A leucine sits in a loop of MliC, between a serine and an aspartate, offering a hydrophobic handle in polar surroundings. MliC, the membrane-bound inhibitor of c-type lysozyme from Enterobacterales, is the target of a 67-residue helical minibinder.

Target sequence: MKKMLLAVLALGLTGCVNPYNYREDQKPEALFSTSRDASDVQQCILAAWQNTPLMSAILQQKTGMYYSVLASGDNVDVYSDNGRTLIKFYSLRGSLDITNGKEKRISGIKSCL

Starting binder: SSFLFRSFLRIFRSMSAREQLRVLEILARIYREIKKNAPPGDKVAEKILEFIERAVEVGIYILYNEQ

Here is the predicted structure of the unmutated complex.
Amino acid sequence: MKKMLLAVLALGLTGCVNPYNYREDQKPEALFSTSRDASDVQQCILAAWQNTPLMSAILQQKTGMYYSVLASGDNVDVYSDNGRTLIKFYSLRGSLDITNGKEKRISGIKSCL
Amino acid sequence: SSFLFRSFLRIFRSMSAREQLRVLEILARIYREIKKNAPPGDKVAEKILEFIERAVEVGIYILYNEQ
């Protein structure tokens, strides 16, 4: 009985997904660069993703040097590096991406470069 | 939204995150099989594919934001 109870508790504590640790846990899905200012690029991406939200709330965030746009596991970081603006796109969609959601997110980013 | 879609969401939200992920993986597989095998213009297949598209997009949102 105690071993079954411990197994149930262990299962209950595993498998949590944290969409806010994406920089640490994921490899970027795509990389971009531009001469545009990082904050301007973030605002442009925010608007582009709001026009094609894919059933998600589209949020903006500033974390240290990162100007970010967050869309439920589709996350983009925009930051300045040596006079250039770099952009890293991350996505948890994987094999669930049956509607070309990653391509739609990337299209929005590309429209802002 | 349809009664069927709302019923799906109610059931889906009651699942654990691991169960939710498994359901979405199954739906994605079914979607790809129908897309591959259905003849062009099959209206029943089109409706099933539309339902699965909505279910998977909203399901991804629920899985990664609502726990």
């Amino acid at each position: 009985m105690k071993k079954m109870l411990l197994a149930v508790l262990a299962l209950g504590l595993t498998g949590c997904v944290n969409p806010y640790n994406y920089r640490e846990d994921q490899k970027p899905e795509a990389l971009f660069s531009t001469s545009r200012d990082a904050s301007d690029v973030q605002q442009c991406i925010l608007a582009a993703w709001q026009n094609t939200p894919l059933m998600s709330a589209i949020l903006q965030q500033k974390t240290g040097m990162y100007y970010s746009v967050l869309a439920s596991g589709d996350n983009v970081d925009v930051y300045s590096d040596n006079g250039r603006t770099l952009i890293k796109f991350y996505s948890l969609r994987g094999s669930l991406d049956i509607t070309n959601g990653k391509e739609k997110r990337i299209s929005g980013i590309k429209s802002c470069l | 939204s349809s009664f069927l879609f709302r019923s799906f969401l109610r059931i889906f939200r009651s699942m654990s995150a691991r169960e939710q992920l498994r359901v979405l993986e199954i739906l994605a597989r079914i979607y790809r099989e129908i897309k591959k095998n259905a003849p062009p213009g099959d209206k029943v297949a089109e409706k099933i594919l539309e339902f699965i598209e909505r279910a998977v997009e909203v399901g991804i949102y629920i899985l990664y934001n609502e726990q």

That leucine is the target's Leu96, and the binder's second and third helices lie against it and the neighboring loops. All structures and binding outcomes here are computed, not measured. Each design is made from the baseline, the best binder so far, and its swaps are carried forward only if it is predicted to do better.

We begin with N65M, on helix 3, where the binder's Asn65 rests against the target's Ser72 and hydrogen-bonds to it. Carrying this swap, the binder forms a predicted interaction that roughly matches the baseline's. Methionine gives up the hydrogen bond but stays against Ser72, suggesting that the bond is dispensable or that extra nonpolar surface makes up for it.

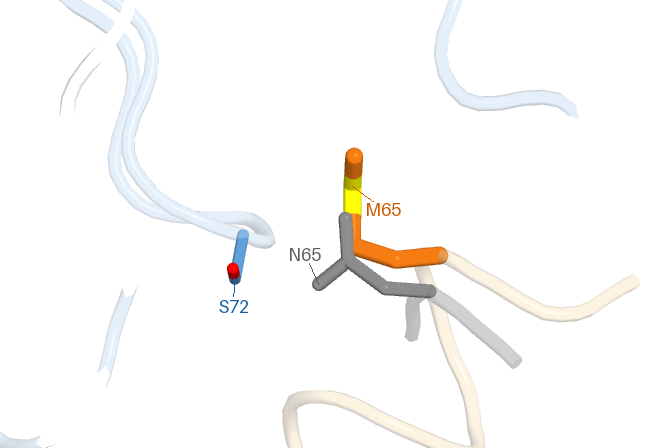
N65M beside the target's Ser72, with the old side chain gray, the new one orange and target residues blue. Throughout, dashed lines are the polar contacts of just the one model drawn; only those that persist from model to model count as bonds in the text.

The next design combines R18H, R32A, V56I and Y64W. Binder Arg18 has no steady contact, Arg32 hydrogen-bonds to the backbone of the target's Ser95, Val56 meets target Ile98, and Tyr64 lies on target Val17 and Leu92. Predicted affinity stands far below the baseline's, and no reliable bound arrangement emerges. Alanine cannot supply arginine's hydrogen bond, and the larger residues at 56 and 64 may crowd the interface, but these effects cannot be separated.

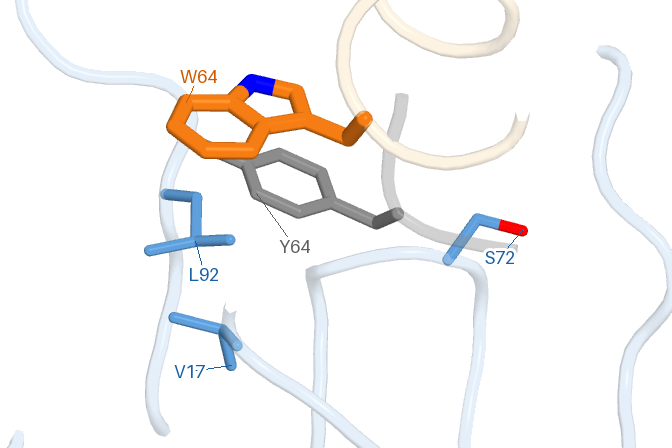
Y64W with the target's Val17, Ser72 and Leu92.

Consider R18Y, I52R, I60L and Y61H. Binder Arg18 is off the interface, while Ile52 grazes the target's Ile98, Ile60 sits on its Leu96 and Tyr61 on its Ser72. Predicted affinity is sharply lowered, and the binder's placement becomes uncertain. A charge beside hydrophobic Ile98 is one possible cause.

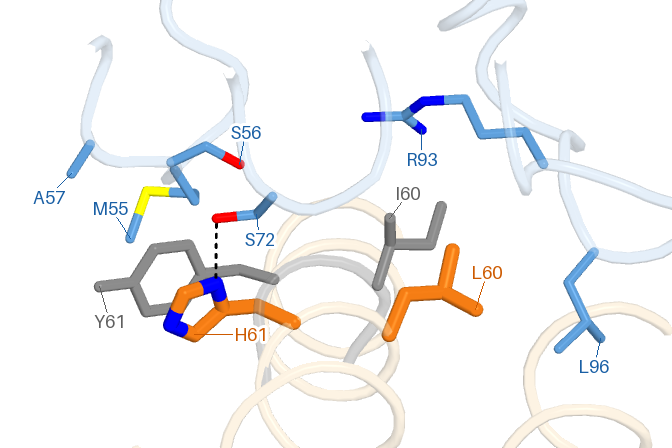
Y61H and I60L near the target's Ser72, Arg93 and Leu96.

Now take A28V, E53W, E57D and N65D. Ala28 brushes the target's Ser95 and Ile98, Glu53 leans on its Thr99, and Asn65 bonds to its Ser72. Glu57 lies on target Met55, salt-bridges to Arg93 and hydrogen-bonds to Thr99, though close to the like charge of Asp97. Predicted binding worsens greatly, with no trustworthy complex. Aspartate is one carbon shorter than glutamate and may not reach the same partners, although any of the swaps could be responsible.

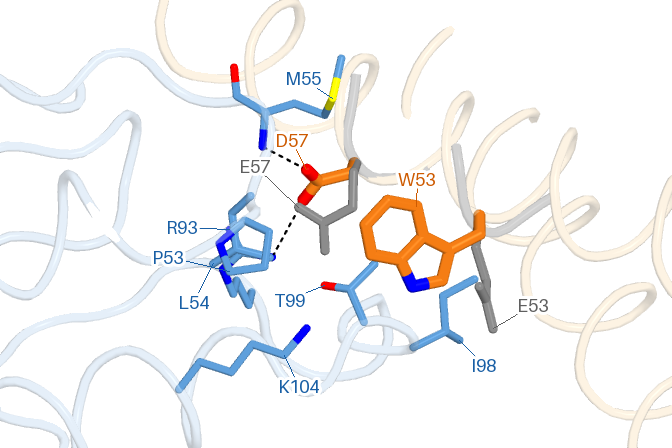
E57D and E53W near the target's Met55, Arg93 and Thr99.

F12L, I30T, I48T and R54Q alter residues across all three helices, none in steady contact with the target. In the predictions they appear to boost binding, and this design becomes the baseline. The binder's new Gln54 settles on the target's Met55, and its Ala28 and Val56 now press against Leu96. The other new residues remain out of contact. Removing a positive charge may ease the approach to a site containing Arg93, or the helices may sit a little differently; the credit belongs to the group.

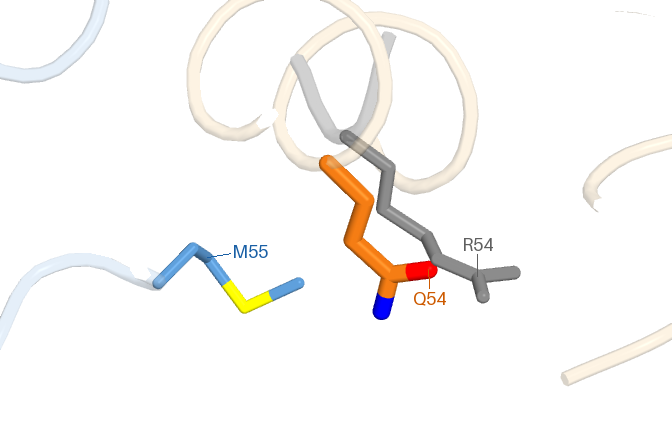
R54Q beside the target's Met55.

Next come A17P, I60M and N65M. Binder Ala17 is off the interface, Ile60 rests on the target's Leu96, and Asn65 bonds to its Ser72. Carrying these swaps, the binder forms a stronger predicted interaction than the baseline does, and replaces it. Met60 reaches target Arg93 as well as Leu96, Met65 lies against Ser72, and Pro17 makes no steady contact. N65M was neutral alone, so the long, flexible Met60 is an attractive explanation, though it is not tested separately.

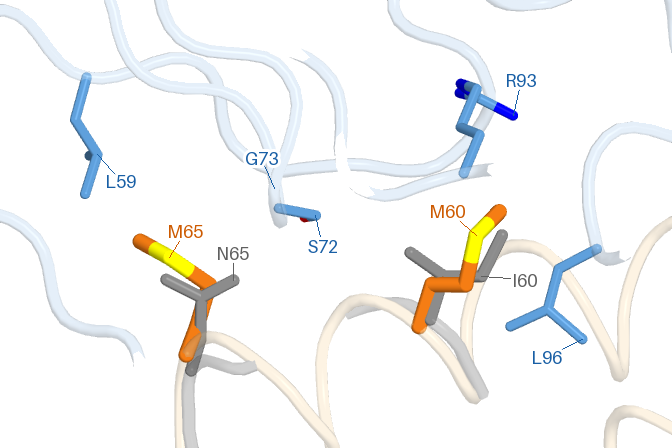
I60M and N65M with the target's Ser72, Arg93 and Leu96.

Another design makes E25Y, Y31L, E53D and Q67Y. Glu25 skims the target's Ser95 and Leu96, Tyr31 covers its Ile98, Glu53 meets its Thr99, and the terminal Gln67 touches its Cys16. Predicted affinity falls far below the baseline's, and the docking is unreliable. Smaller side chains at 31 and 53 might leave Ile98 and Thr99 poorly covered.

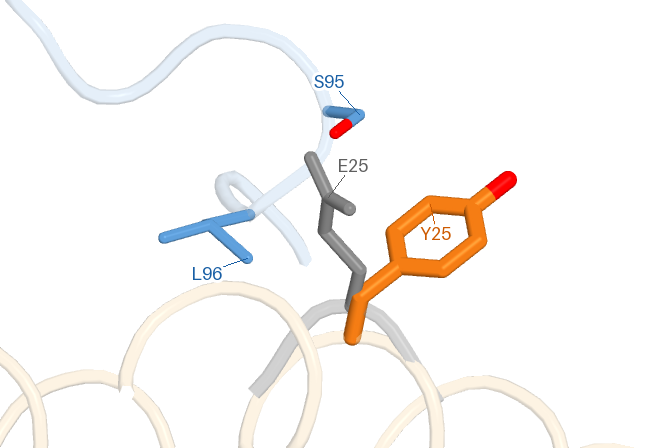
E25Y, overlaid on the baseline's pose, near the target's Ser95 and Leu96.

Consider E25M, R32I, I52M and M65Y. Glu25 and Ile52 touch the target's Leu96 loop only lightly, Arg32 bonds to its Ser95 backbone, and Met65 rests on its Ser72. Predicted affinity is greatly lowered, with no dependable pose. Isoleucine cannot make arginine's hydrogen bond, a loss shared with the earlier R32A design, but other swaps cloud both cases.

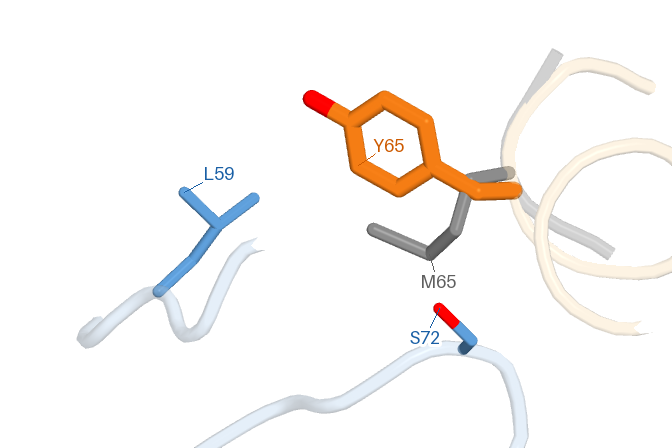
M65Y, overlaid on the baseline's pose, near the target's Leu59 and Ser72.

A28L changes only the small helix 2 residue that lies against the target's Leu96. Predicted binding worsens dramatically, and the binder no longer docks convincingly. Because this swap is alone, the lesson is clearer: alanine probably lets the helix come close to the loop, and leucine does not fit in that space.

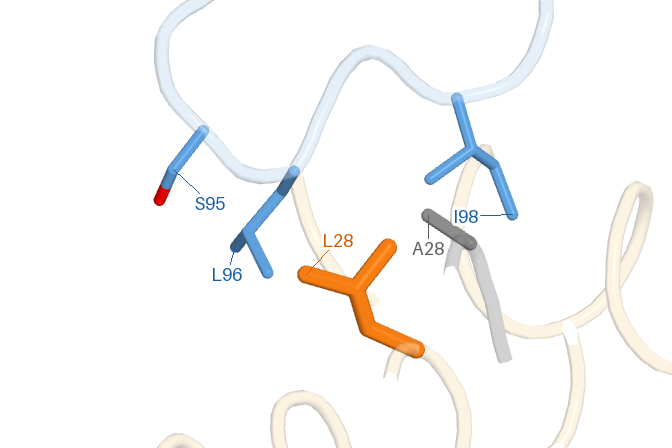
A28L with the target's Ser95, Leu96 and Ile98.

L24S, E25L and E53K replace a leucine lying on the target's Leu96, a glutamate grazing the same loop, and a glutamate against its Thr99. Computationally, they appear to compromise binding severely, leaving the complex ill defined. Serine would offer Leu96 little hydrophobic cover, and lysine reverses a charge, so there are several plausible causes.

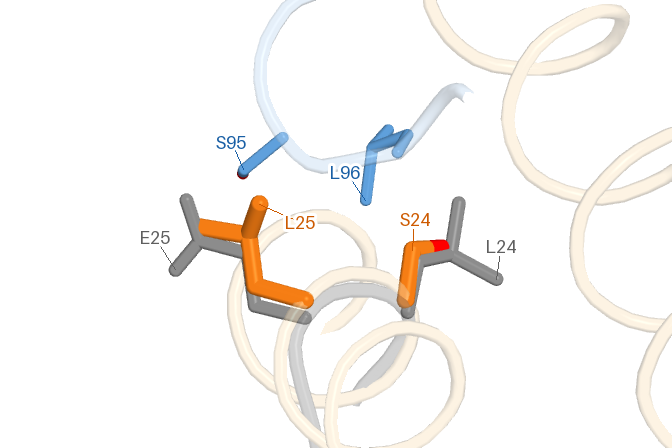
E25L and L24S, overlaid on the baseline's pose, near the target's Ser95 and Leu96.

Now combine L21F, L24M, A28L and E57K. Leu21 just reaches the target's Leu96, and Leu24 and Ala28 sit firmly on it. Glu57 contacts target Leu54 and Met55 and bonds with Arg93 and Thr99. Carrying these swaps, the binder forms a far weaker predicted interaction than the baseline, with no credible pose. Lysine should repel Arg93, but A28L alone already produces such a loss, so this says little about the other swaps.

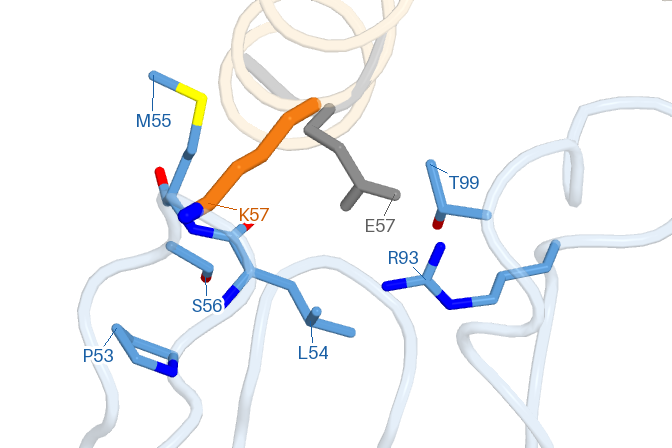
E57K, overlaid on the baseline's pose, near the target's Met55, Arg93 and Thr99.

Y64T replaces a helix 3 tyrosine that lies on the target's Ser72 and Leu92 and hydrogen-bonds to the Leu92 backbone. Predicted affinity stands far below the baseline's. Threonine only brushes target Pro19, Ser72, Gly73 and Leu92, and the binder's Gln67 leaves Cys16. Both residues have a hydroxyl, but threonine apparently lacks the reach to make the bond and the broad ring to fill the space.

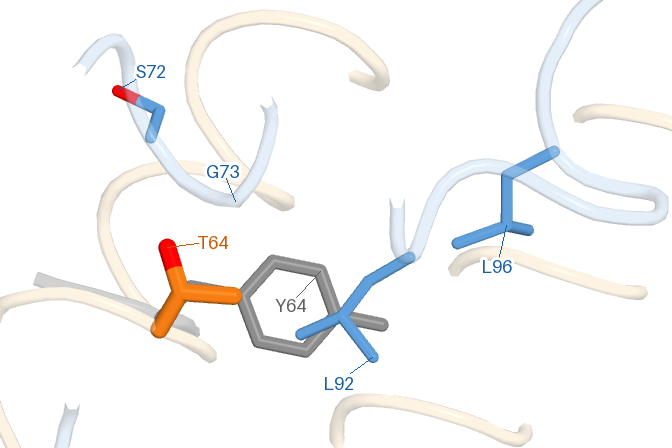
Y64T with the target's Ser72, Gly73 and Leu92.

Consider L24F, Q54E, E57D and M60Y. Leu24 meets the target's Leu96, Gln54 its Met55, and Met60 its Arg93 and Leu96, while Glu57 bridges Arg93 and Thr99. Predicted affinity is steeply lowered, and no convincing complex forms. Rigid rings may crowd Leu96, and the shortened acid may again fall short of its partners.

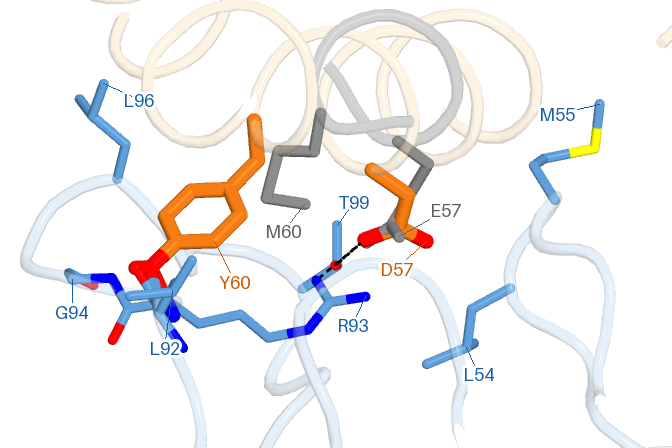
M60Y and E57D near the target's Met55, Arg93, Leu96 and Thr99.

V56I adds a single carbon to a valine that touches both Leu96 and Ile98 of the target. Predicted binding worsens. Isoleucine keeps the Ile98 contact but loses Leu96, which suggests that shape matters here more than extra hydrophobic bulk.

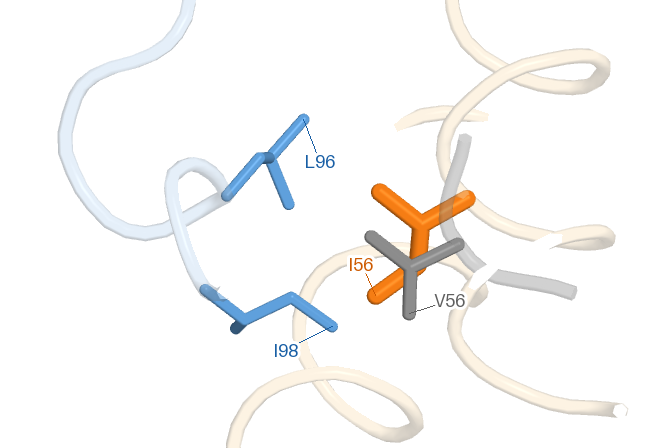
V56I with the target's Leu96 and Ile98.

A28G removes the methyl group that the binder places against the target's Leu96. The swap appears to compromise predicted binding heavily. Glycine loses Leu96 and only grazes Ile98. Elsewhere, the binder's Tyr64 loses its backbone hydrogen bond and its Glu57 sits near the negative Asp97 of the target, hinting that the whole binder shifts. Glycine may also loosen the helix. With leucine disfavored too, this position seems to need a small side chain that still makes contact.

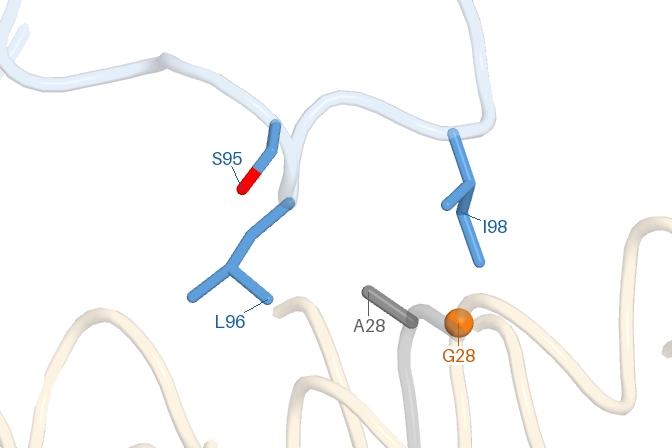
A28G with the target's Ser95, Leu96 and Ile98.

The next design makes Y31K, V56M, E57D and Y64L. Tyr31 and Val56 share the target's Ile98, Val56 also meets Leu96, Glu57 pairs with Arg93, and Tyr64 bonds to the Leu92 backbone. Carrying these swaps, the binder forms a much weaker predicted interaction than the baseline, and its position is unresolved. Leucine cannot make tyrosine's hydrogen bond, and lysine probably suits Ile98 poorly, but no single cause can be assigned.

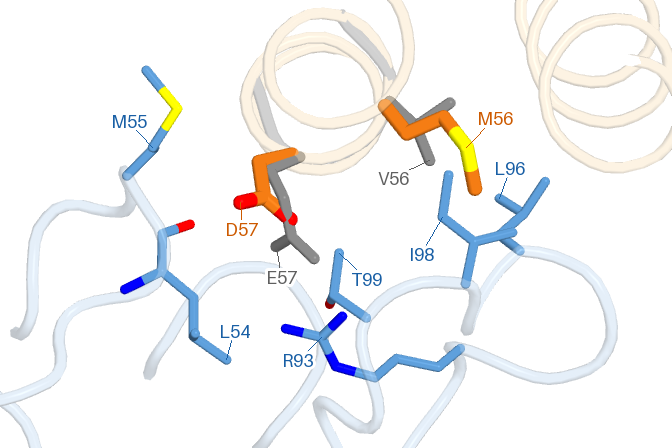
E57D and V56M, overlaid on the baseline's pose, near the target's Arg93, Leu96 and Ile98.

Now take M60N, Y61F, Y64W and Q67S. Met60 spans the target's Arg93 and Leu96, Tyr61 rests on its Ser72, Tyr64 on its Ser72 and Leu92, and Gln67 on its Cys16. Predicted affinity stands far below the baseline's, without a reliable pose. Short, polar asparagine may leave Leu96 exposed, and tryptophan, though aromatic, lacks tyrosine's hydroxyl.

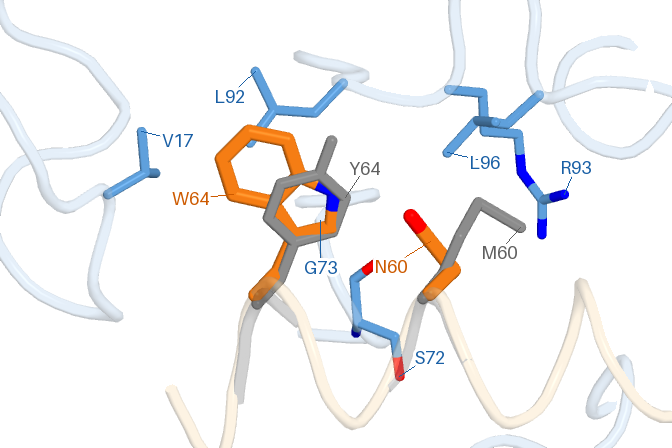
Y64W and M60N, overlaid on the baseline's pose, near the target's Leu92, Arg93 and Leu96.

Consider R32Y, Q54F, Y64K and Q67E. Arg32 and Tyr64 bond to the target's backbone at Ser95 and Leu92, while Gln54 touches its Met55 and Gln67 its Cys16. Predicted affinity is drastically lowered, and the binding mode is uncertain. Disturbing both backbone hydrogen bonds at once could account for this.

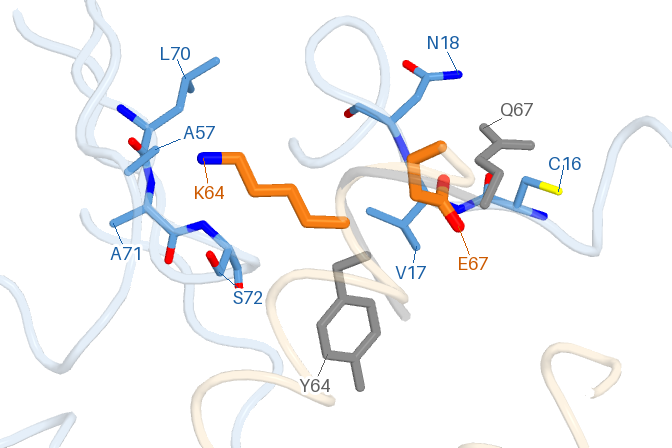
Y64K and Q67E, overlaid on the baseline's pose, near the target's Cys16, Val17 and Ser72.

Y61T shrinks the helix 3 tyrosine that leans on the target's Ser72 without hydrogen-bonding to it. Predicted binding improves, and this design becomes the baseline. Threonine stays against Ser72 and adds a hydrogen bond, although the binder's Gln67 loses Cys16. Compare Y64T: the same substitution goes the opposite way, probably because a short side chain can bring its hydroxyl to a partner from position 61 but not from 64.

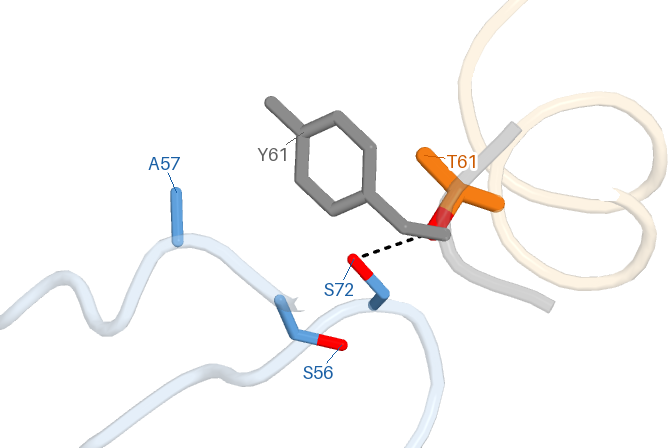
Y61T with the target's Ser56, Ala57 and Ser72.

The best design overall carries F12L, A17P, I30T, I48T, R54Q, I60M, Y61T and N65M. It is predicted to bind far better than the starting binder, with a confidently modelled interface.

Final binder: SSFLFRSFLRILRSMSPREQLRVLEILARTYREIKKNAPPGDKVAEKTLEFIEQAVEVGMTILYMEQ

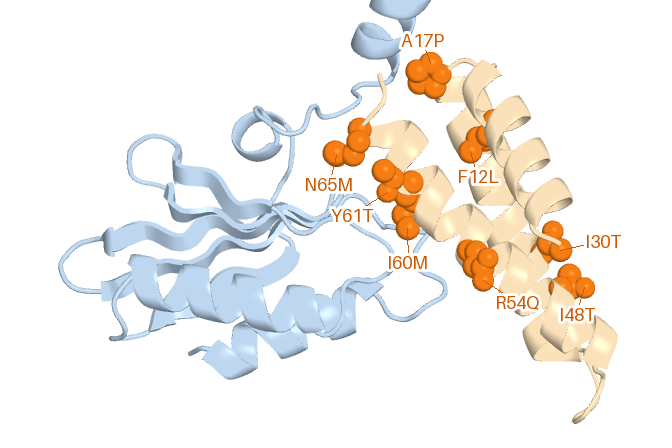
The final complex, with the target pale blue, the binder pale orange and side chains that differ from the start as orange spheres.

For this target, the predictions favor a snug hydrophobic fit around Leu96 and Ile98. The binder's Leu24, Glu25, Ala28, Val56 and Met60 surround Leu96, while its Tyr31 and Val56 cover Ile98. Single swaps support alanine at 28 over both glycine and leucine, and valine at 56 over isoleucine. They also favor tyrosine at 64, reaching the target's Leu92 backbone, and a small hydrogen-bonding residue at 61, facing its Ser72. Position 65 accepts either asparagine or methionine.

The other preferences rest on modelled contacts and grouped swaps, so they are less certain: arginine at 32 for the target's Ser95 backbone, glutamate at 57 for its Arg93 and Thr99, glutamate at 53 against Thr99, flexible methionine at 60, and Gln54 and Val58 against its Met55. The predictions argue against adding bulk around Leu96, stripping away the side chains that cover it, or shortening those that reach the target's backbone and Arg93.